Substitutions in a minibinder against cyanophage baseplate plug protein gp18

The target was a cyanophage baseplate Pam3 plug gp18 domain-containing protein from Enterobacterales.

Target sequence: MLELSLEKLKAQSFSVSLDNQRCDIRLTQYSSFLYMDLTVDGRPVMQGVPCLNNNRMVRYAWLGFRGELFFSDLEGNSDPRWEGLGERYRLWYLSEEENVR

Starting binder sequence: LEEQLRELERFARESGDPKLRELLRLFRVIAGNYYEDKEKAERGGISPRERAEARVRARNNRELAELVAEIARRRVERRNQ

The predicted pose of the binder on its target:
Amino acid sequence: MLELSLEKLKAQSFSVSLDNQRCDIRLTQYSSFLYMDLTVDGRPVMQGVPCLNNNRMVRYAWLGFRGELFFSDLEGNSDPRWEGLGERYRLWYLSEEENVR
Amino acid sequence: LEEQLRELERFARESGDPKLRELLRLFRVIAGNYYEDKEKAERGGISPRERAEARVRARNNRELAELVAEIARRRVERRNQ
């Protein structure tokens, strides 16, 4: 389980390699929700998906991402907001092997 | 979840591994959120939509707490090899 480093910004984009997947992640704060765009090896997998607390963001294997991403509030039970990114609200990556149920 | 909590507390107490303490902290918060949302889902006076949403959150919290506990258990097993 790996934490992805985030900045406290209303909008940010970064690239990260996750188990040989080149991932481009964009996070944008609108109104009440933080939204995620995810591109994997140049293919859009998610566009404009709201980030919810303790909610698996990649629920279906056919989306073309191996593994899982989720936000967790370490200080309560609220959805992530830009003001707390990287401290209160952390973005976690689970490998395909770890993502068993 | 109570059994997994006791197990994670033992792992963190018996190891100097800071990752196990991090997983324990995460587990405690998620498990607490599970009980909070489970109570909301069983409360009277809420709309059917609010009840359904609380049930979904409770299920997500339980599943994720169990996964965090499993990750911690597998980490301890690898270190003992």

All structures and outcomes described here were predicted by computation and remain unverified by measurement.

In the first trial, with p.Asn60Glu/p.Leu64Ala in place, the binder was predicted to fall far short of the starting design, which remained the incumbent. In the binder's third helix, Glu60 kept the hydrogen bond that Asn60 had made to target Asn55. Leu64 had rested against target Asn54 and Phe70, whereas the shorter alanine reached only Asn54. Uncovering the aromatic ring was a plausible cost, although the substitutions were not separated.

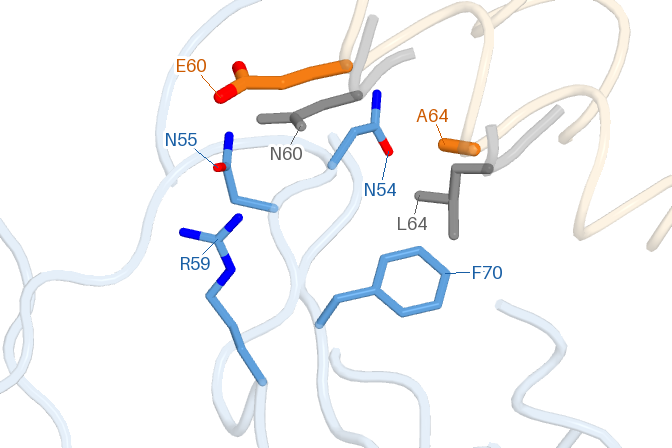
The p.Asn60Glu/p.Leu64Ala sites near target Asn54, Asn55 and Phe70, with old side chains gray, new ones orange and target residues blue. Throughout, dashed lines are the polar contacts of just the one model drawn; the discussion ignores those that don't recur across predictions.

With p.Leu67Met/p.Ile71Val applied, predicted binding was maintained, and the incumbent stayed. Further along the same helix, Met67 preserved the contact with target Leu94 while exchanging Val100 for Asn99. The smaller Val71 still met target Glu98 but lost Met1. These positions appeared to tolerate modest changes in hydrophobic shape.

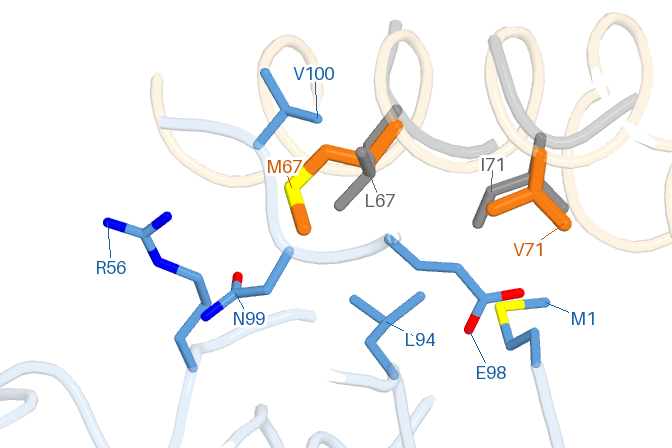
The p.Leu67Met/p.Ile71Val sites with target Met1, Leu94, Glu98, Asn99 and Val100.

For this binder, p.Leu26Phe/p.Leu64Ile was computed to be binding-neutral and was not retained. In the second helix, Phe26 extended leucine's contacts with target Met1 and Trp92 to Ser72 and Leu74, while Ile64 still covered Asn54 and Phe70. Binder Lys19 and Glu22 lost their contacts, however, perhaps offsetting the ring's wider reach.

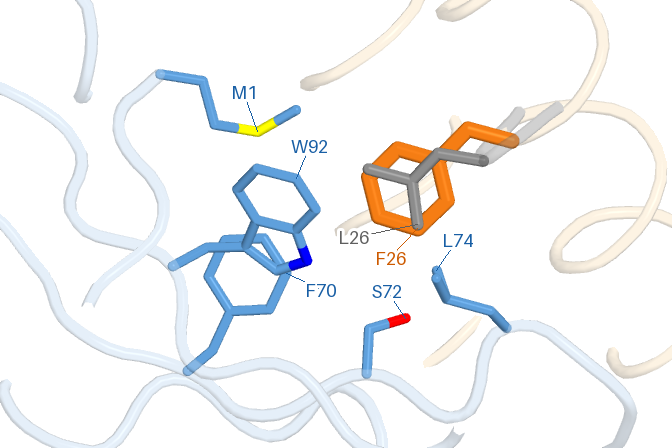
The p.Leu26Phe site with target Met1, Ser72, Leu74 and Trp92.

Predicted affinity after p.Ile30Tyr/p.Arg74Ser was essentially unchanged, so the incumbent stood. Tyr30, in the second helix, kept isoleucine's contact with target Asn54 and added packing and a hydrogen bond at Ser72. Ser74 gave up the marginal contacts of binder Arg74 with target Glu97 and Val100. The bond between binder Asn60 and target Asn55 also disappeared, possibly cancelling any gain.

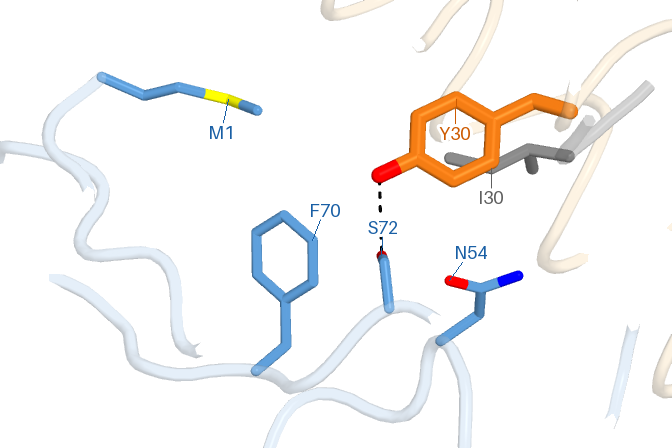
The p.Ile30Tyr site with target Asn54, Phe70 and Ser72.

With p.Arg25Glu/p.Val29Ala in place, the binder outperformed the incumbent in the model and replaced it. Arg25, in the second helix, had leaned on target Leu74 but brought a positive charge close to target Arg90. Glutamate removed that pairing and only grazed Leu74, which Ala29 still touched as valine had. Binder Glu36 also gained contact with target Asn77. Relief of repulsion was a reasonable explanation, though neither substitution was tested alone.

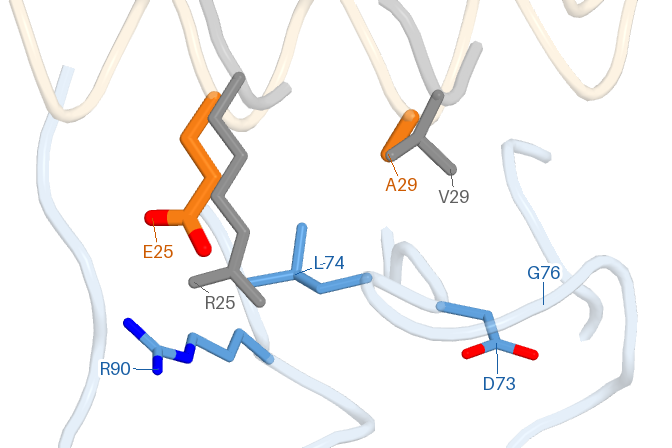
The p.Arg25Glu/p.Val29Ala sites with target Leu74 and Arg90.

With p.Glu25Met/p.Glu36His applied, binding was presumably reduced, and the variant was discarded. Met25 restored packing against target Leu74, and His36, later in the same helix, formed a hydrogen bond to target Asn77 where glutamate had only packed. These contacts did not explain the decline. Both substitutions removed a negative charge, which may have mattered near target Arg90.

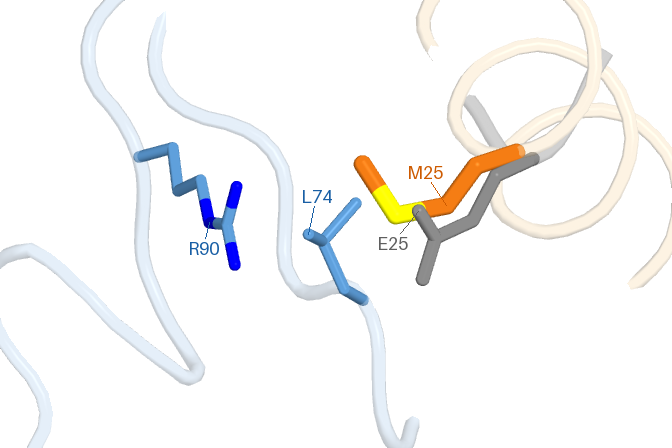
The p.Glu25Met site with target Leu74 and Arg90.

The p.Ile71Val/p.Arg74Met trial was predicted to be binding-neutral and left the incumbent in place. This time Val71 kept both of isoleucine's partners, target Met1 and Glu98, while Met74 lay against Glu97 and Glu98 in place of arginine's glancing contacts. Extra packing near the end of the third helix apparently offered little.

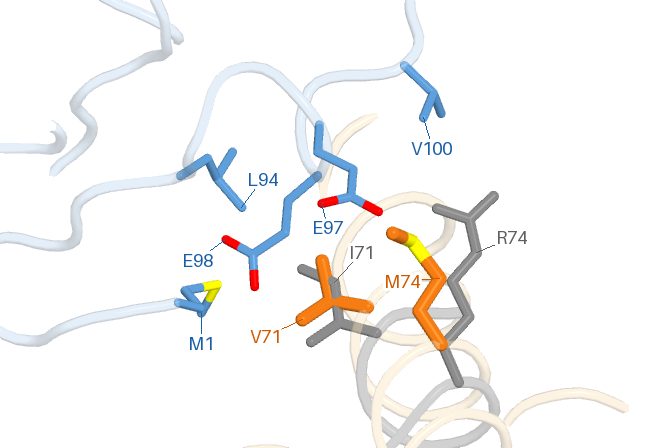
The p.Ile71Val/p.Arg74Met sites with target Met1, Glu97, Glu98 and Val100.

Predicted affinity after p.Ala12Val/p.Leu26Asp was greatly reduced, and the pair was rejected. The variant could not be placed reliably on the target, so its contacts were unknown. Ala12, in the first helix, had made no lasting target contact, whereas Leu26 had covered target Met1 and Trp92. Burying a carboxylate against these nonpolar side chains would be costly, although Val12 might also have disturbed the binder's fold.

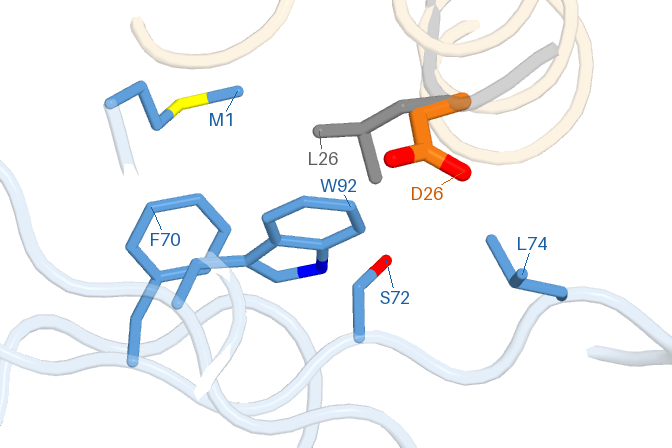
The p.Leu26Asp site, overlaid on the earlier design's pose, with target Met1, Phe70, Leu74 and Trp92.

With p.Glu25Ser/p.Leu64Phe in place, the modelled binder underperformed the incumbent, which was kept. Ser25, like glutamate, merely brushed target Leu74. Phe64 retained leucine's contacts with target Asn54 and Phe70 and spread onto Asn55 and Arg56. The ring may have fitted this loop poorly, or losing the charge at binder position 25 may have been responsible.

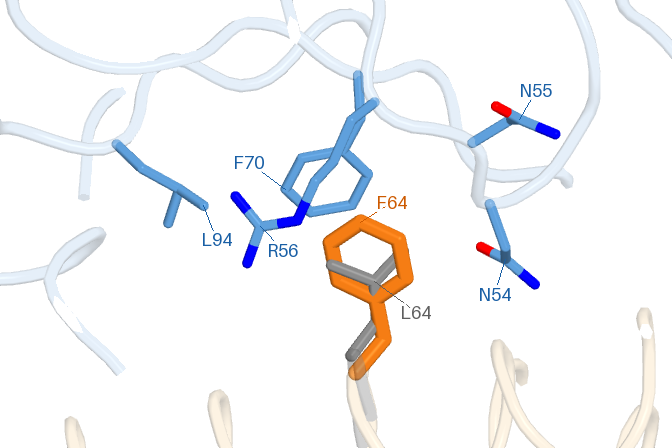
The p.Leu64Phe site with target Asn54, Asn55, Arg56 and Phe70.

With p.Asn33Tyr/p.Asp37Ser applied, expected binding fell sharply, and neither substitution was kept. Asn33, in the second helix, had hydrogen-bonded to the backbone of target Gly76 and touched Asn77. Tyrosine bonded to the Glu75 backbone instead and lay across Gly76 and Asn77. Ser37 preserved aspartate's bond to Asn77, but binder Glu36 lost contact with it. This loop possibly preferred the compact amide, the negative charge or both.

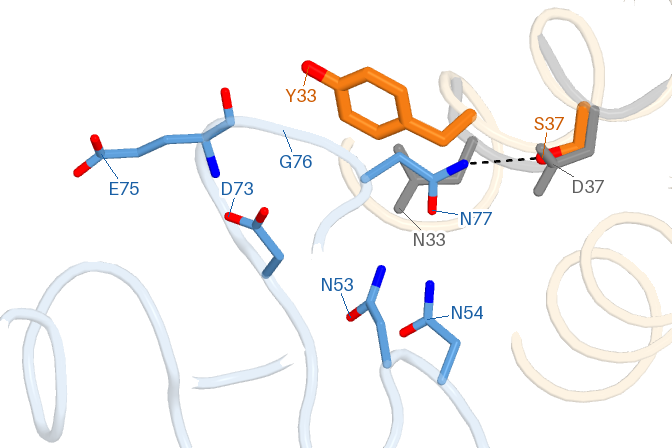
The p.Asn33Tyr/p.Asp37Ser sites with target Glu75, Gly76 and Asn77.

For this binder, p.Glu36Ser/p.Leu64Ala was predicted to hinder binding severely and was dropped. Ser36 lost glutamate's contact with target Asn77, and Ala64 again failed to reach Phe70. Binder Glu22 and Ala29 also parted from target Trp92 and Leu74, respectively. A second large loss involving Ala64, with a different accompanying substitution, strengthened the inference that Phe70 needed covering.

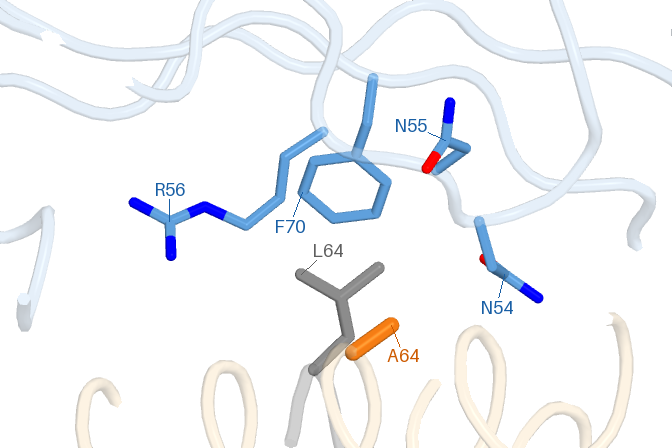
The p.Leu64Ala site with target Asn54 and Phe70.

Predicted affinity after p.Asn61Ser/p.Leu67Ile was improved, and this variant became the incumbent. In the third helix, Ser61 kept asparagine's hydrogen bond to target Asn54 with a shorter side chain. Leu67 had only skimmed target Leu94 and its neighbours in the preceding incumbent, whereas Ile67 settled against Leu94. Binder Glu63 also formed a salt bridge with target Arg56. The helix may have seated more closely, but the gain could not be assigned to either substitution.

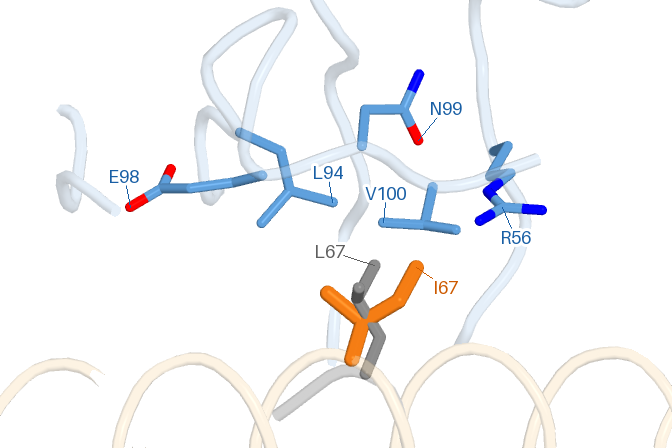
The p.Leu67Ile site with target Arg56, Leu94 and Val100.

With p.Glu39Ala/p.Glu77Arg in place, the binder was predicted to match the incumbent, which stayed. Neither position, in the second and third helices respectively, contacted the target consistently before or after, which probably explained why the shift in charge mattered so little.

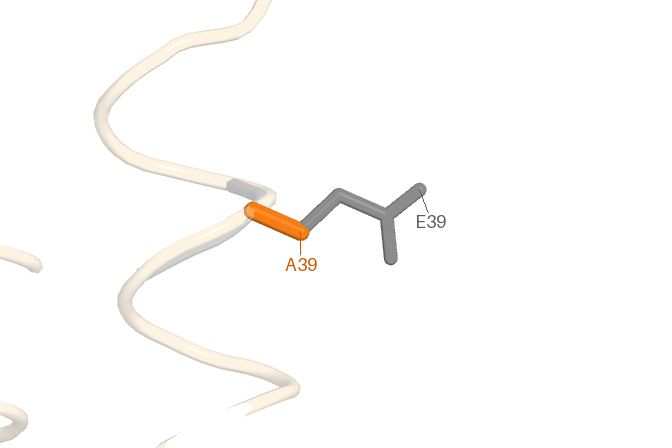
The p.Glu39Ala site, with no target residue near enough to be drawn.

With p.Glu2Asp/p.Ser15Thr applied, binding was presumably maintained, and the pair was not adopted. These conservative changes, in the first helix and the following loop, involved no persistent target contact. Binder Leu64 additionally touched target Arg56, without evident benefit.

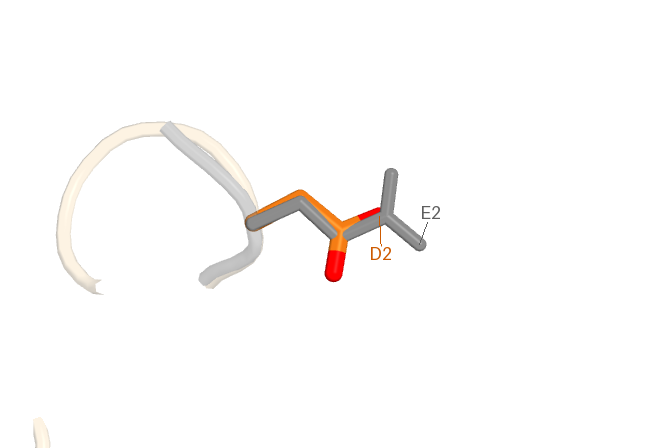
The p.Glu2Asp site, with no target residue within drawing range.

The p.Glu22Gln/p.Glu53Asp trial was binding-neutral in the model and did not displace the incumbent. Glu22, early in the second helix, had rested on target Trp92 close to the like-charged Glu3. Glutamine kept the packing and hydrogen-bonded to Glu3, while binder position 53 remained outside the interface. The seemingly better pairing brought no clear gain.

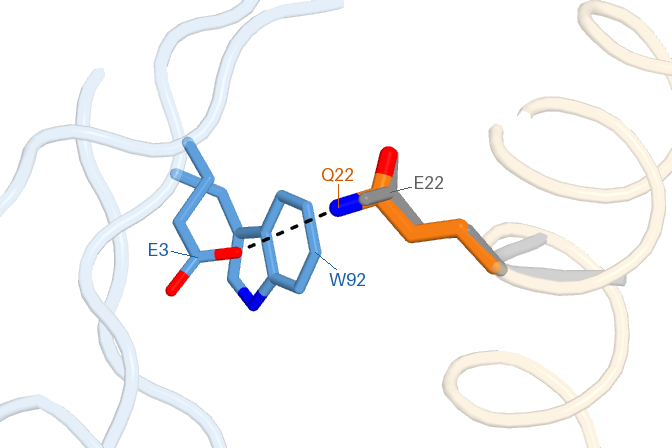
The p.Glu22Gln site with target Glu3 and Trp92.

Computed affinity after p.Phe11Trp/p.Glu22Gln was about the same, and the incumbent was retained. Gln22 again replaced the like-charge pairing with a bond to target Glu3 and stayed on Trp92. Neither aromatic residue at position 11, in the first helix, engaged the target.

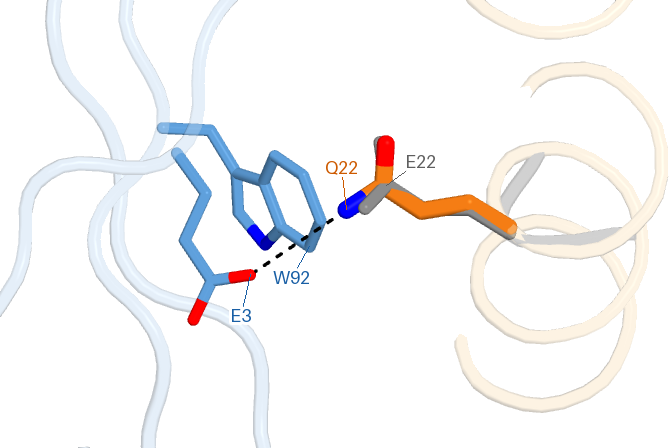
Target Glu3 and Trp92 beside the p.Glu22Gln site.

With p.Arg21Lys/p.Glu22Gln in place, the binder matched the incumbent in the predictions and was set aside. Lys21, like arginine, held no target contact, and Gln22 again met target Glu3 and Trp92. Three neutral results suggested that the bond to Glu3 was worth little, perhaps because water competed for it.

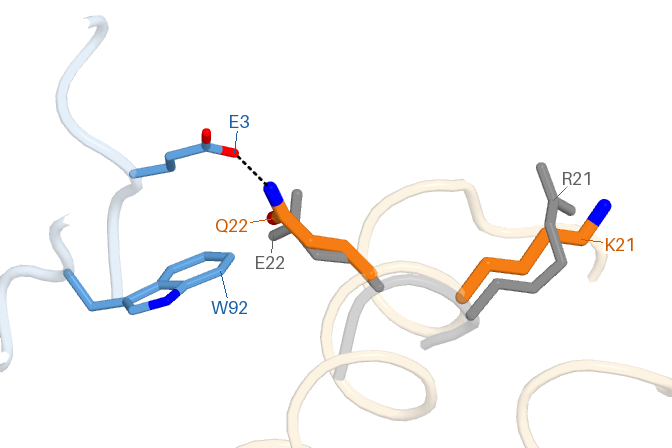
The p.Arg21Lys/p.Glu22Gln sites with target Glu3 and Trp92.

The best design overall carried p.Arg25Glu/p.Val29Ala/p.Asn61Ser/p.Leu67Ile. It was predicted to bind better than the starting design, with a confidently modelled interface.

Final binder sequence: LEEQLRELERFARESGDPKLRELLELFRAIAGNYYEDKEKAERGGISPRERAEARVRARNSRELAEIVAEIARRRVERRNQ

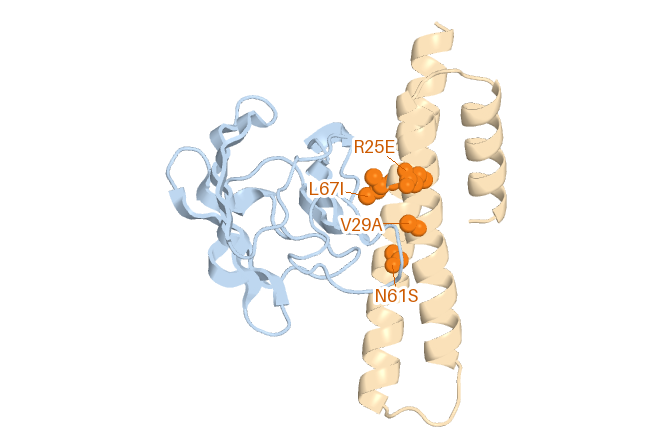
The final complex, with the target pale blue, the binder pale orange and side chains differing from the start as orange spheres.

The predictions favored a binder whose second and third helices presented hydrophobic side chains to the target's nonpolar residues. Position 26 suited leucine or phenylalanine against target Met1 and Trp92, and position 64 suited leucine or isoleucine against Asn54 and Phe70. The best design also placed Ile67 on target Leu94, Ala29 on Leu74, Ile30 on Asn54 and Ile71 on Met1 and Glu98, with tyrosine tolerated at position 30 and valine at 71.

The target's loops were met mainly by polar residues. Binder Asn33 bonded to target Asn53, Asn54 and Gly76, while Glu36 and Asp37 engaged Asn77. Binder Asn60 and Ser61 bonded to target Asn55 and Asn54, respectively, and Glu63 paired with Arg56. Glutamate appeared preferable at position 25, near target Arg90.

Although all the evidence came from paired substitutions, the predictions argued most strongly against alanine at binder position 64, aspartate at 26 and the combination of Tyr33 with Ser37, and less strongly against phenylalanine at 64 or giving up Glu25. Additional contacts were no guarantee of better predicted binding, and conservative changes outside the interface offered no evident gain.